The starting design is a 112-residue nanobody set against a largely helical patch of a DUF6416 domain-containing protein from Serinicoccus marinus. All structures and outcomes here are computed predictions, untested by experiment.

Target: MNSQNVTVLVPSDRIAAFYAAFARWLEDGSEMAQEASSVSTSVWTDGDETLAAEVWSKFTVAARKVFDVMIDNPGKHYGSERLAELAGLETMYMLAGMVSWPKKHCERAGKEPLFRTHSLSTGGSNYWMEETTARVFREARDMA

Starting nanobody: EVQLVESGGGLVQAGGSLRLSCVASGIILSIGENAWYRQPPGNERDWVATIYDDDTDYADSVKGRFTVSRDNAKNTLYLQMNSLEPEDTATYYCWDGDKNIWGQGTLVTVSS

A model of the two together, with the target as the first chain:
Amino acid sequence: MNSQNVTVLVPSDRIAAFYAAFARWLEDGSEMAQEASSVSTSVWTDGDETLAAEVWSKFTVAARKVFDVMIDNPGKHYGSERLAELAGLETMYMLAGMVSWPKKHCERAGKEPLFRTHSLSTGGSNYWMEETTARVFREARDMA
Amino acid sequence: EVQLVESGGGLVQAGGSLRLSCVASGIILSIGENAWYRQPPGNERDWVATIYDDDTDYADSVKGRFTVSRDNAKNTLYLQMNSLEPEDTATYYCWDGDKNIWGQGTLVTVSS
Repeated sequence: MNSQNVTVLVPSDRIAAFYAAFARWLEDGSEMAQEASSVSTSVWTDGDETLAAEVWSKFTVAARKVFDVMIDNPGKHYGSERLAELAGLETMYMLAGMVSWPKKHCERAGKEPLFRTHSLSTGGSNYWMEETTARVFREARDMA
Repeated sequence: EVQLVESGGGLVQAGGSLRLSCVASGIILSIGENAWYRQPPGNERDWVATIYDDDTDYADSVKGRFTVSRDNAKNTLYLQMNSLEPEDTATYYCWDGDKNIWGQGTLVTVSS
């Protein structure tokens, strides 16, 4: 409806943090109530590296090992057993647990999961990471 | 020095309930992702439930019957298991995702 000029005082050592938070607030829109009631997600694109780093920082060590395989091999499809083996997981049945919260972290950031999955006609699932997503998260991983 | 210690396992009849506890020392559970896994006899370790902050997620096989929770003051992770079935028989392991460490496990046996 209206816009207003607002002047705030920010501690000098918090200016960068303030602008980062404010930019996120503007990007999310002042629609926090709308976002809470209706969440739309977007794919990871170039320029998302800072957001990806924030999301990556919340992943567990085990989850990062799973995603390292896909980040380092963009576009390659992995079955559950092979992915678990390459990531050093004891069994493929642990995989769902290791990637459960990474998906939720992406969703909370307004993004699609960092990986894709597809159920096979013979049972099981394939996992892969799109090339752009892998590039974004490779940069995010290097920022850490 | 860092360890997770599970307790509360035992023998229970189908339809019964148990509450597992996992006490952490040398780490603070409240700042990370924690989970329960289980290993049925003769089978491989499988995911059960995960908690991060106040949000939880569950394997389909336990949804609606199991509840994971955390008491930050006691640095303890819990698993409330209700409506137990013989298929829930397993050694249950506590896991801390930040340090990627496991407890020793506690055995739950569900008899028919």

Numbering runs sequentially along each chain, without an antibody scheme. The binder's framework lies along the target from Glu90 to Gly97, while CDR2 meets target Ser100, Trp101, Lys104, His105 and Arg108. Binder Glu33 in CDR1 and Trp95 in CDR3 both reach target Thr60. Each step tests one binder swap against the baseline, the best design so far.

## Step 1: position 33

Swapping glutamate 33 to glutamine greatly weakens predicted affinity. The glutamate rests against target Thr60 and Trp101, whereas the variant cannot be placed reliably on the target. Glutamine has nearly the same shape, which suggests that the charged carboxylate matters. The baseline stays.

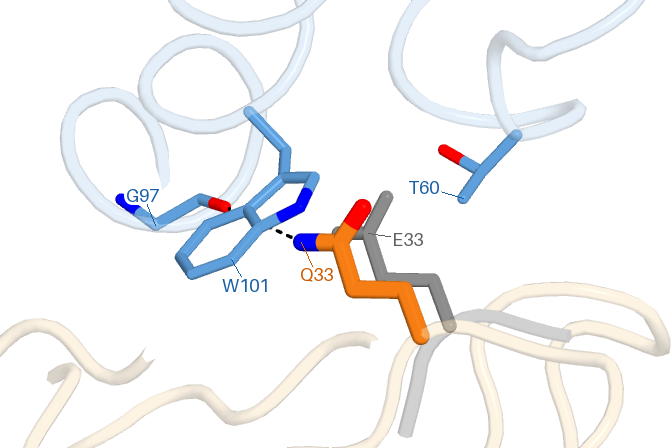
Glutamate 33 (gray) to glutamine (orange), with target Thr60, Gly97 and Trp101 (blue). These views use one predicted model apiece and draw its polar contacts as dashes; only those that persist from model to model count as bonds in the text.

## Step 2: position 57

With aspartate 57 changed to leucine, the binder is predicted to be superior. The aspartate hydrogen-bonds to target Ser100 and touches Lys104; leucine instead lies against Ser100 and Trp101. Nonpolar contact with the indole ring plausibly outweighs the lost bond. Leu57 joins the baseline.

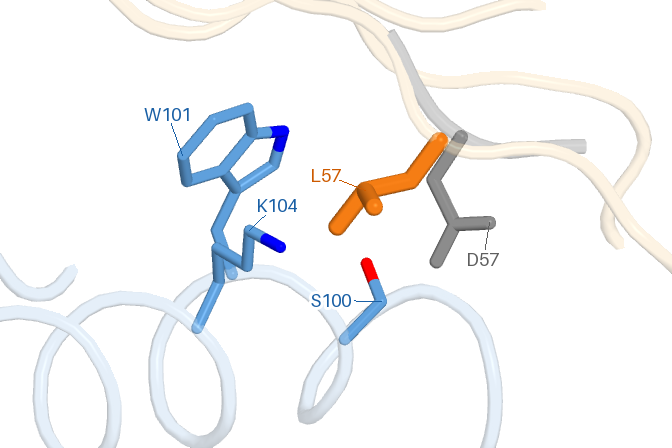
Aspartate 57 to leucine, with target Ser100, Trp101 and Lys104.

## Step 3: position 31

The isoleucine 31 to glutamate variant gains predicted affinity. Neither side chain at this CDR1 position holds a steady contact with the target, so the contacts do not explain the gain. Glu31 is carried forward.

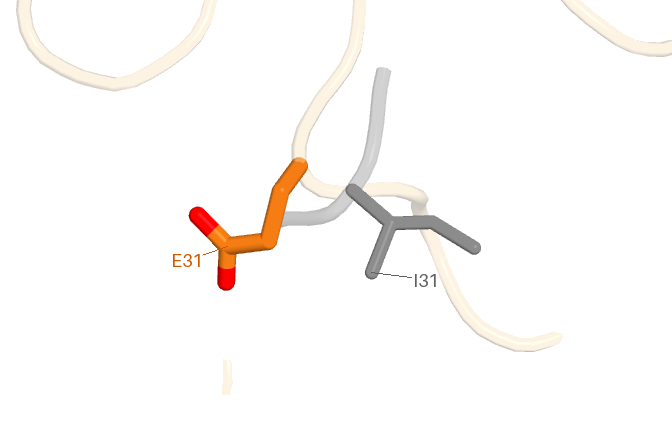
Isoleucine 31 to glutamate, with no target residue near enough to draw.

## Step 4: position 52

For tyrosine 52 to isoleucine, the computed outcome is a large loss against the baseline. The tyrosine sits against target Trp101 and His105, while the variant finds no dependable placement. A shorter, branched side chain probably cannot replace a flat ring beside these aromatic residues. Tyr52 stays.

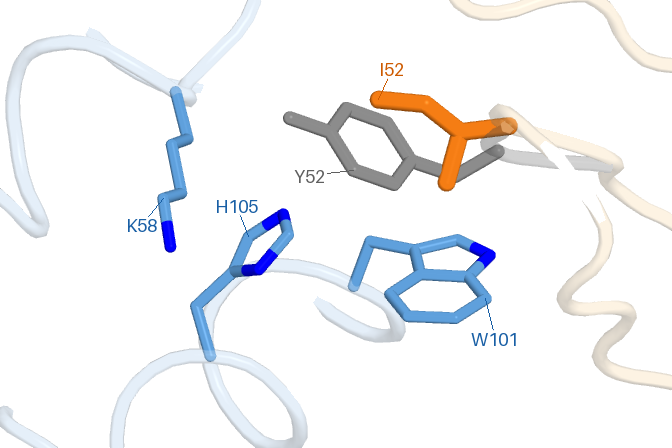
Tyrosine 52 to isoleucine, overlaid on the earlier pose, with target Lys58, Trp101 and His105.

## Step 5: position 97

Glycine 97 to serine gives a badly impaired binder in the prediction. This CDR3 glycine only grazes target Thr60 and Val61, yet with serine the binding arrangement becomes uncertain. The loop may lack room for a side chain, or need a backbone shape that glycine allows. The swap is dropped.

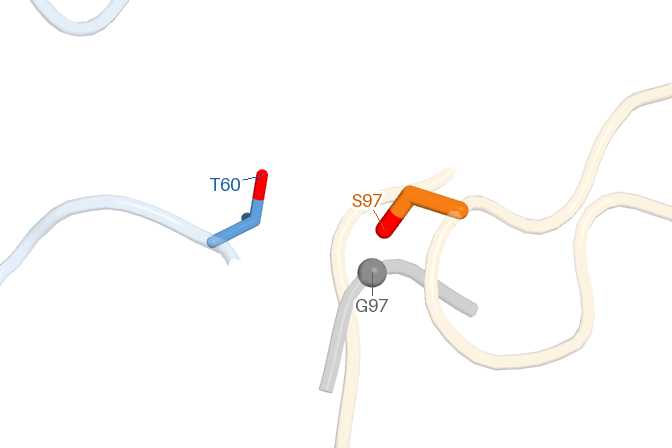
Glycine 97 to serine, with target Thr60.

## Step 6: position 33

Changing glutamate 33 to asparagine sharply weakens modelled affinity. The glutamate's contacts with target Thr60 and Trp101 give way to an unreliable pose. Asparagine is both neutral and shorter, so it may lack reach as well as charge. Glu33 remains.

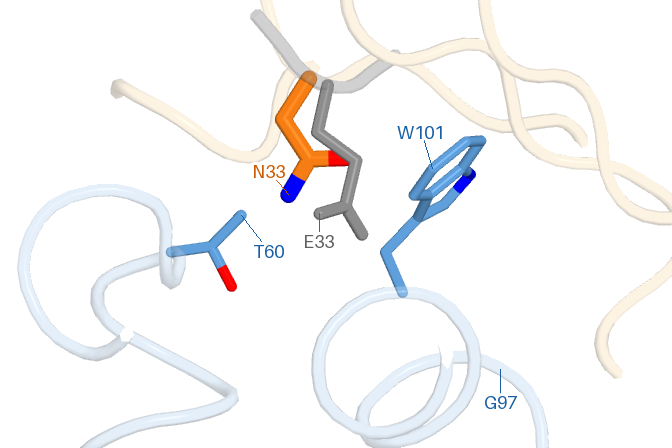
Glutamate 33 to asparagine, overlaid on the earlier pose, with target Thr60, Gly97 and Trp101.

## Step 7: position 52

With tyrosine 52 changed to glutamine, the binder is expected to be far inferior. Glutamine still touches target Trp101 and hydrogen-bonds to His105, but binder Tyr37 loses contact with target Met98. A polar bond apparently does not compensate for the ring's broad surface. The baseline is unchanged.

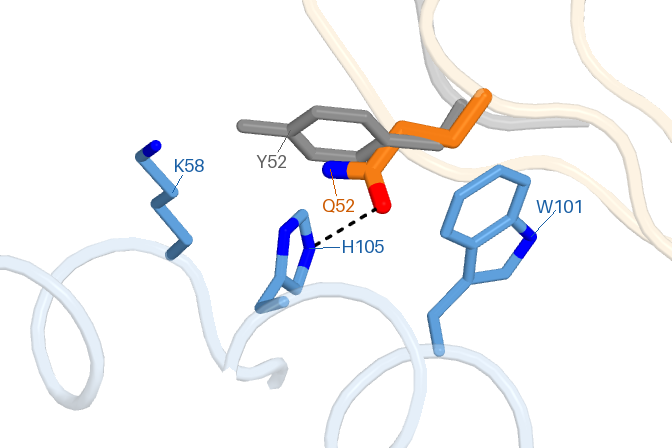
Tyrosine 52 to glutamine, with target Lys58, Trp101 and His105.

## Step 8: position 56

The threonine 56 to valine variant gains greatly in predicted affinity. Both residues merely brush target Trp101, but binder Thr50 now forms a backbone hydrogen bond with that tryptophan. Valine replaces a hydroxyl with a methyl in the same branched shape, and may act indirectly by settling CDR2. Val56 enters the baseline.

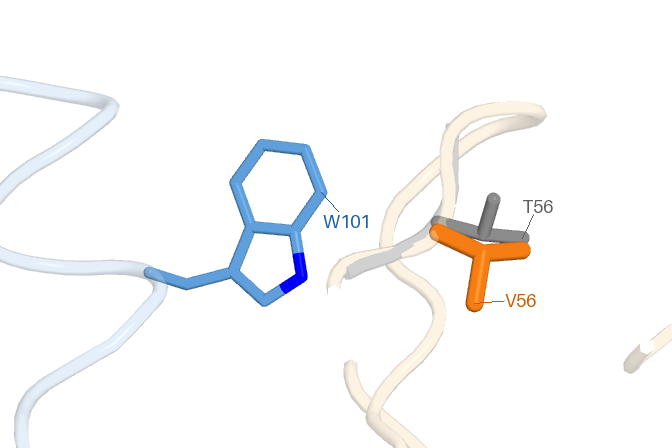
Threonine 56 to valine, with target Trp101.

## Step 9: position 98

For aspartate 98 to glutamate, the computed outcome is roughly a wash. The aspartate in CDR3 only skims target Val61, and the longer glutamate has no lasting contact. That marginal touch seems to contribute little. The baseline keeps Asp98.

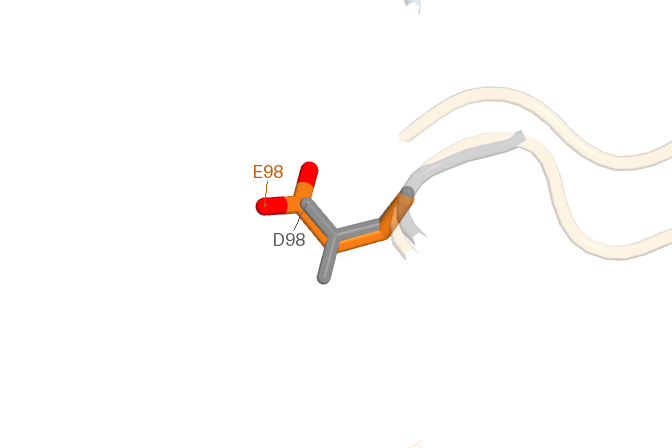
Aspartate 98 to glutamate, with no target residue near enough to draw.

## Step 10: position 52

Tyrosine 52 to phenylalanine yields an essentially equivalent binder in the prediction. Phenylalanine preserves the contacts with target Trp101 and His105, implying that the ring does the work and the hydroxyl is dispensable. With no clear gain, Tyr52 stays.

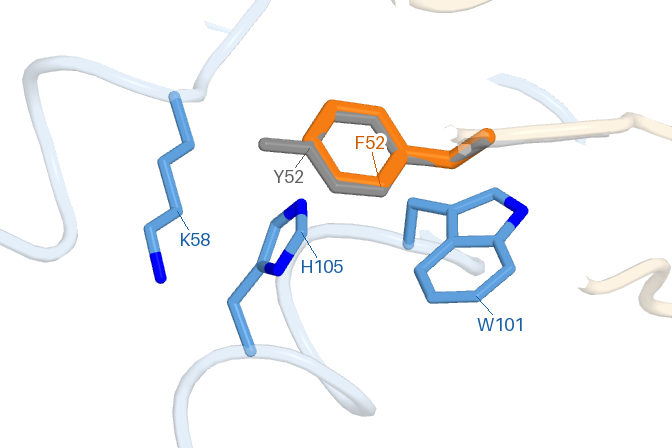
Tyrosine 52 to phenylalanine, with target Lys58, Trp101 and His105.

## Step 11: position 97

Swapping glycine 97 to asparagine severely weakens predicted affinity. Where glycine lightly touches target Thr60 and Val61, asparagine presses against Thr60, and binder Trp95 loses its own contact with that threonine. The added side chain seems to displace a more useful partner, and it is not kept.

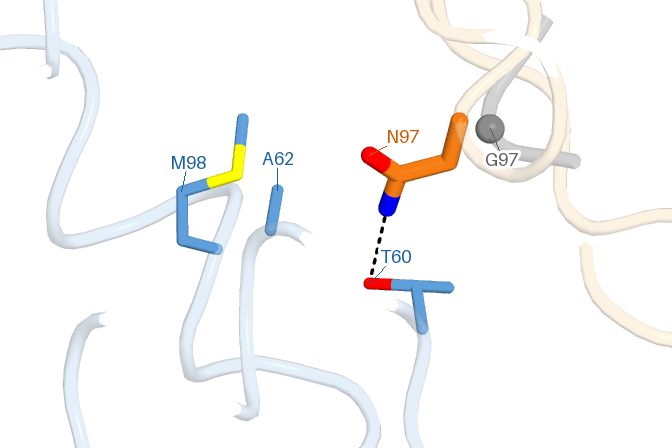
Glycine 97 to asparagine, with the old binder overlaid on the new pose beside target Thr60, Ala62 and Met98.

## Step 12: position 52

With tyrosine 52 changed to isoleucine, now alongside Val56, the binder is predicted to be much inferior. Isoleucine keeps the contact with target Trp101 but loses His105. Given the phenylalanine result, greasiness alone appears insufficient without an aromatic ring. Tyr52 is retained.

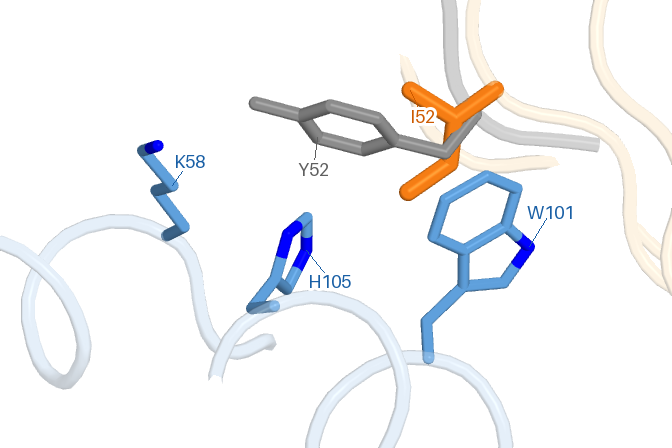
Tyrosine 52 to isoleucine, with target Lys58, Trp101 and His105.

## Step 13: position 33

The glutamate 33 to isoleucine variant suffers a large loss of modelled affinity. No trustworthy pose emerges with a nonpolar residue in the glutamate's place by target Thr60 and Trp101. All three replacements remove the negative charge, suggesting that it is needed, although the contacts show no salt bridge to explain why. Glu33 stays.

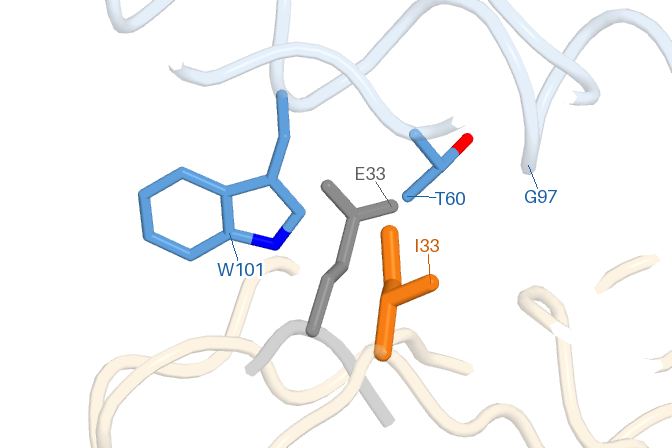
Glutamate 33 to isoleucine, with target Thr60, Gly97 and Trp101.

## Step 14: position 97

For glycine 97 to valine, the predicted outcome is a heavy loss. Valine trades glycine's faint contacts for firmer ones with target Thr60 and Met98. Binder Leu57 gains target Lys104, and binder Trp95 gains target Met94 but again loses Thr60. The new contacts probably reflect a less favorable fit forced by the extra bulk. The baseline keeps glycine.

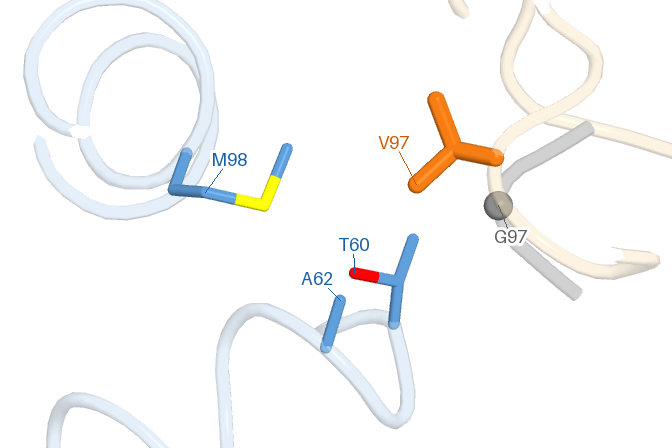
Glycine 97 to valine, with target Thr60, Ala62 and Met98.

## Step 15: position 50

Threonine 50 to lysine produces a strongly impaired binder in the computation. The threonine nestles against target Trp101 and shares a backbone hydrogen bond with it; the variant has no credible placement. A long, positively charged side chain likely fits poorly in this close space. Thr50 remains.

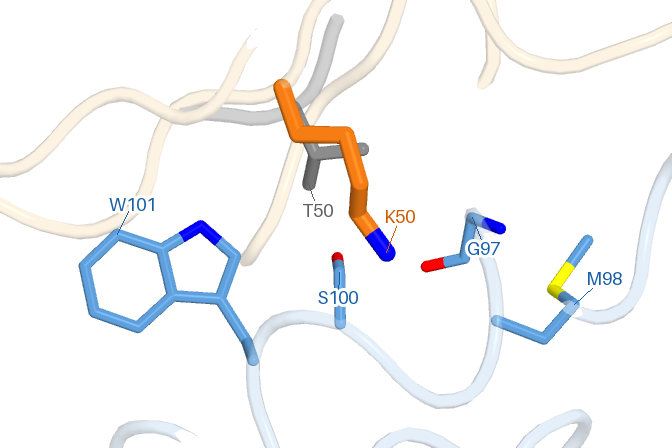
Threonine 50 to lysine, overlaid on the earlier pose, with target Gly97, Met98, Ser100 and Trp101.

## The resulting design

The best design carries Glu31, Val56 and Leu57. It has a confidently modelled interface and is predicted to bind far better than the start.

Final nanobody: EVQLVESGGGLVQAGGSLRLSCVASGIILSEGENAWYRQPPGNERDWVATIYDDDVLYADSVKGRFTVSRDNAKNTLYLQMNSLEPEDTATYYCWDGDKNIWGQGTLVTVSS

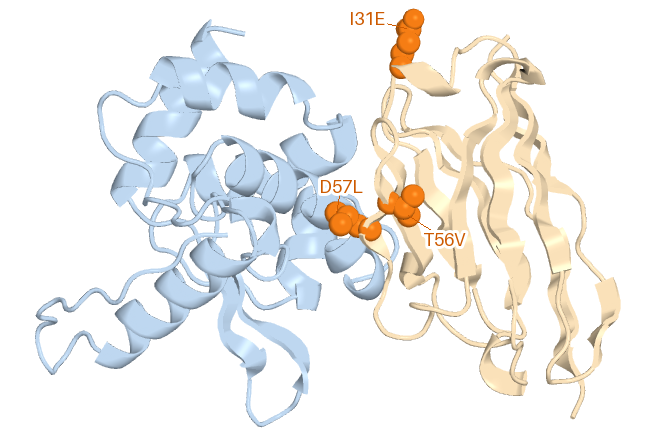
The final complex, with the target pale blue, the binder pale orange and the changed side chains as orange spheres.

## What the target wants

The predictions favor a binder that surrounds target Trp101: glutamate at binder position 33, a compact threonine at 50, an aromatic ring at 52 that also reaches target His105, and leucine at 57. They also favor valine at 56 and glutamate at 31, although neither makes substantial contact.

The remaining interface persists but was not varied. Binder Arg45 and Asp55 form salt bridges with target Glu90 and Arg108, respectively. Binder Glu44 and Asp46 meet target Tyr93, and binder Trp47 covers target Ala96, Gly97 and Ser100. The binder's aromatic Tyr37, Trp95 and Trp102 together cover target Met94 and Met98, with Trp95 also touching Thr60.

On the binder, the predictions argue against neutral replacements at 33, nonaromatic residues at 52, lysine at 50, and adding a side chain at Gly97, even one that makes new contacts.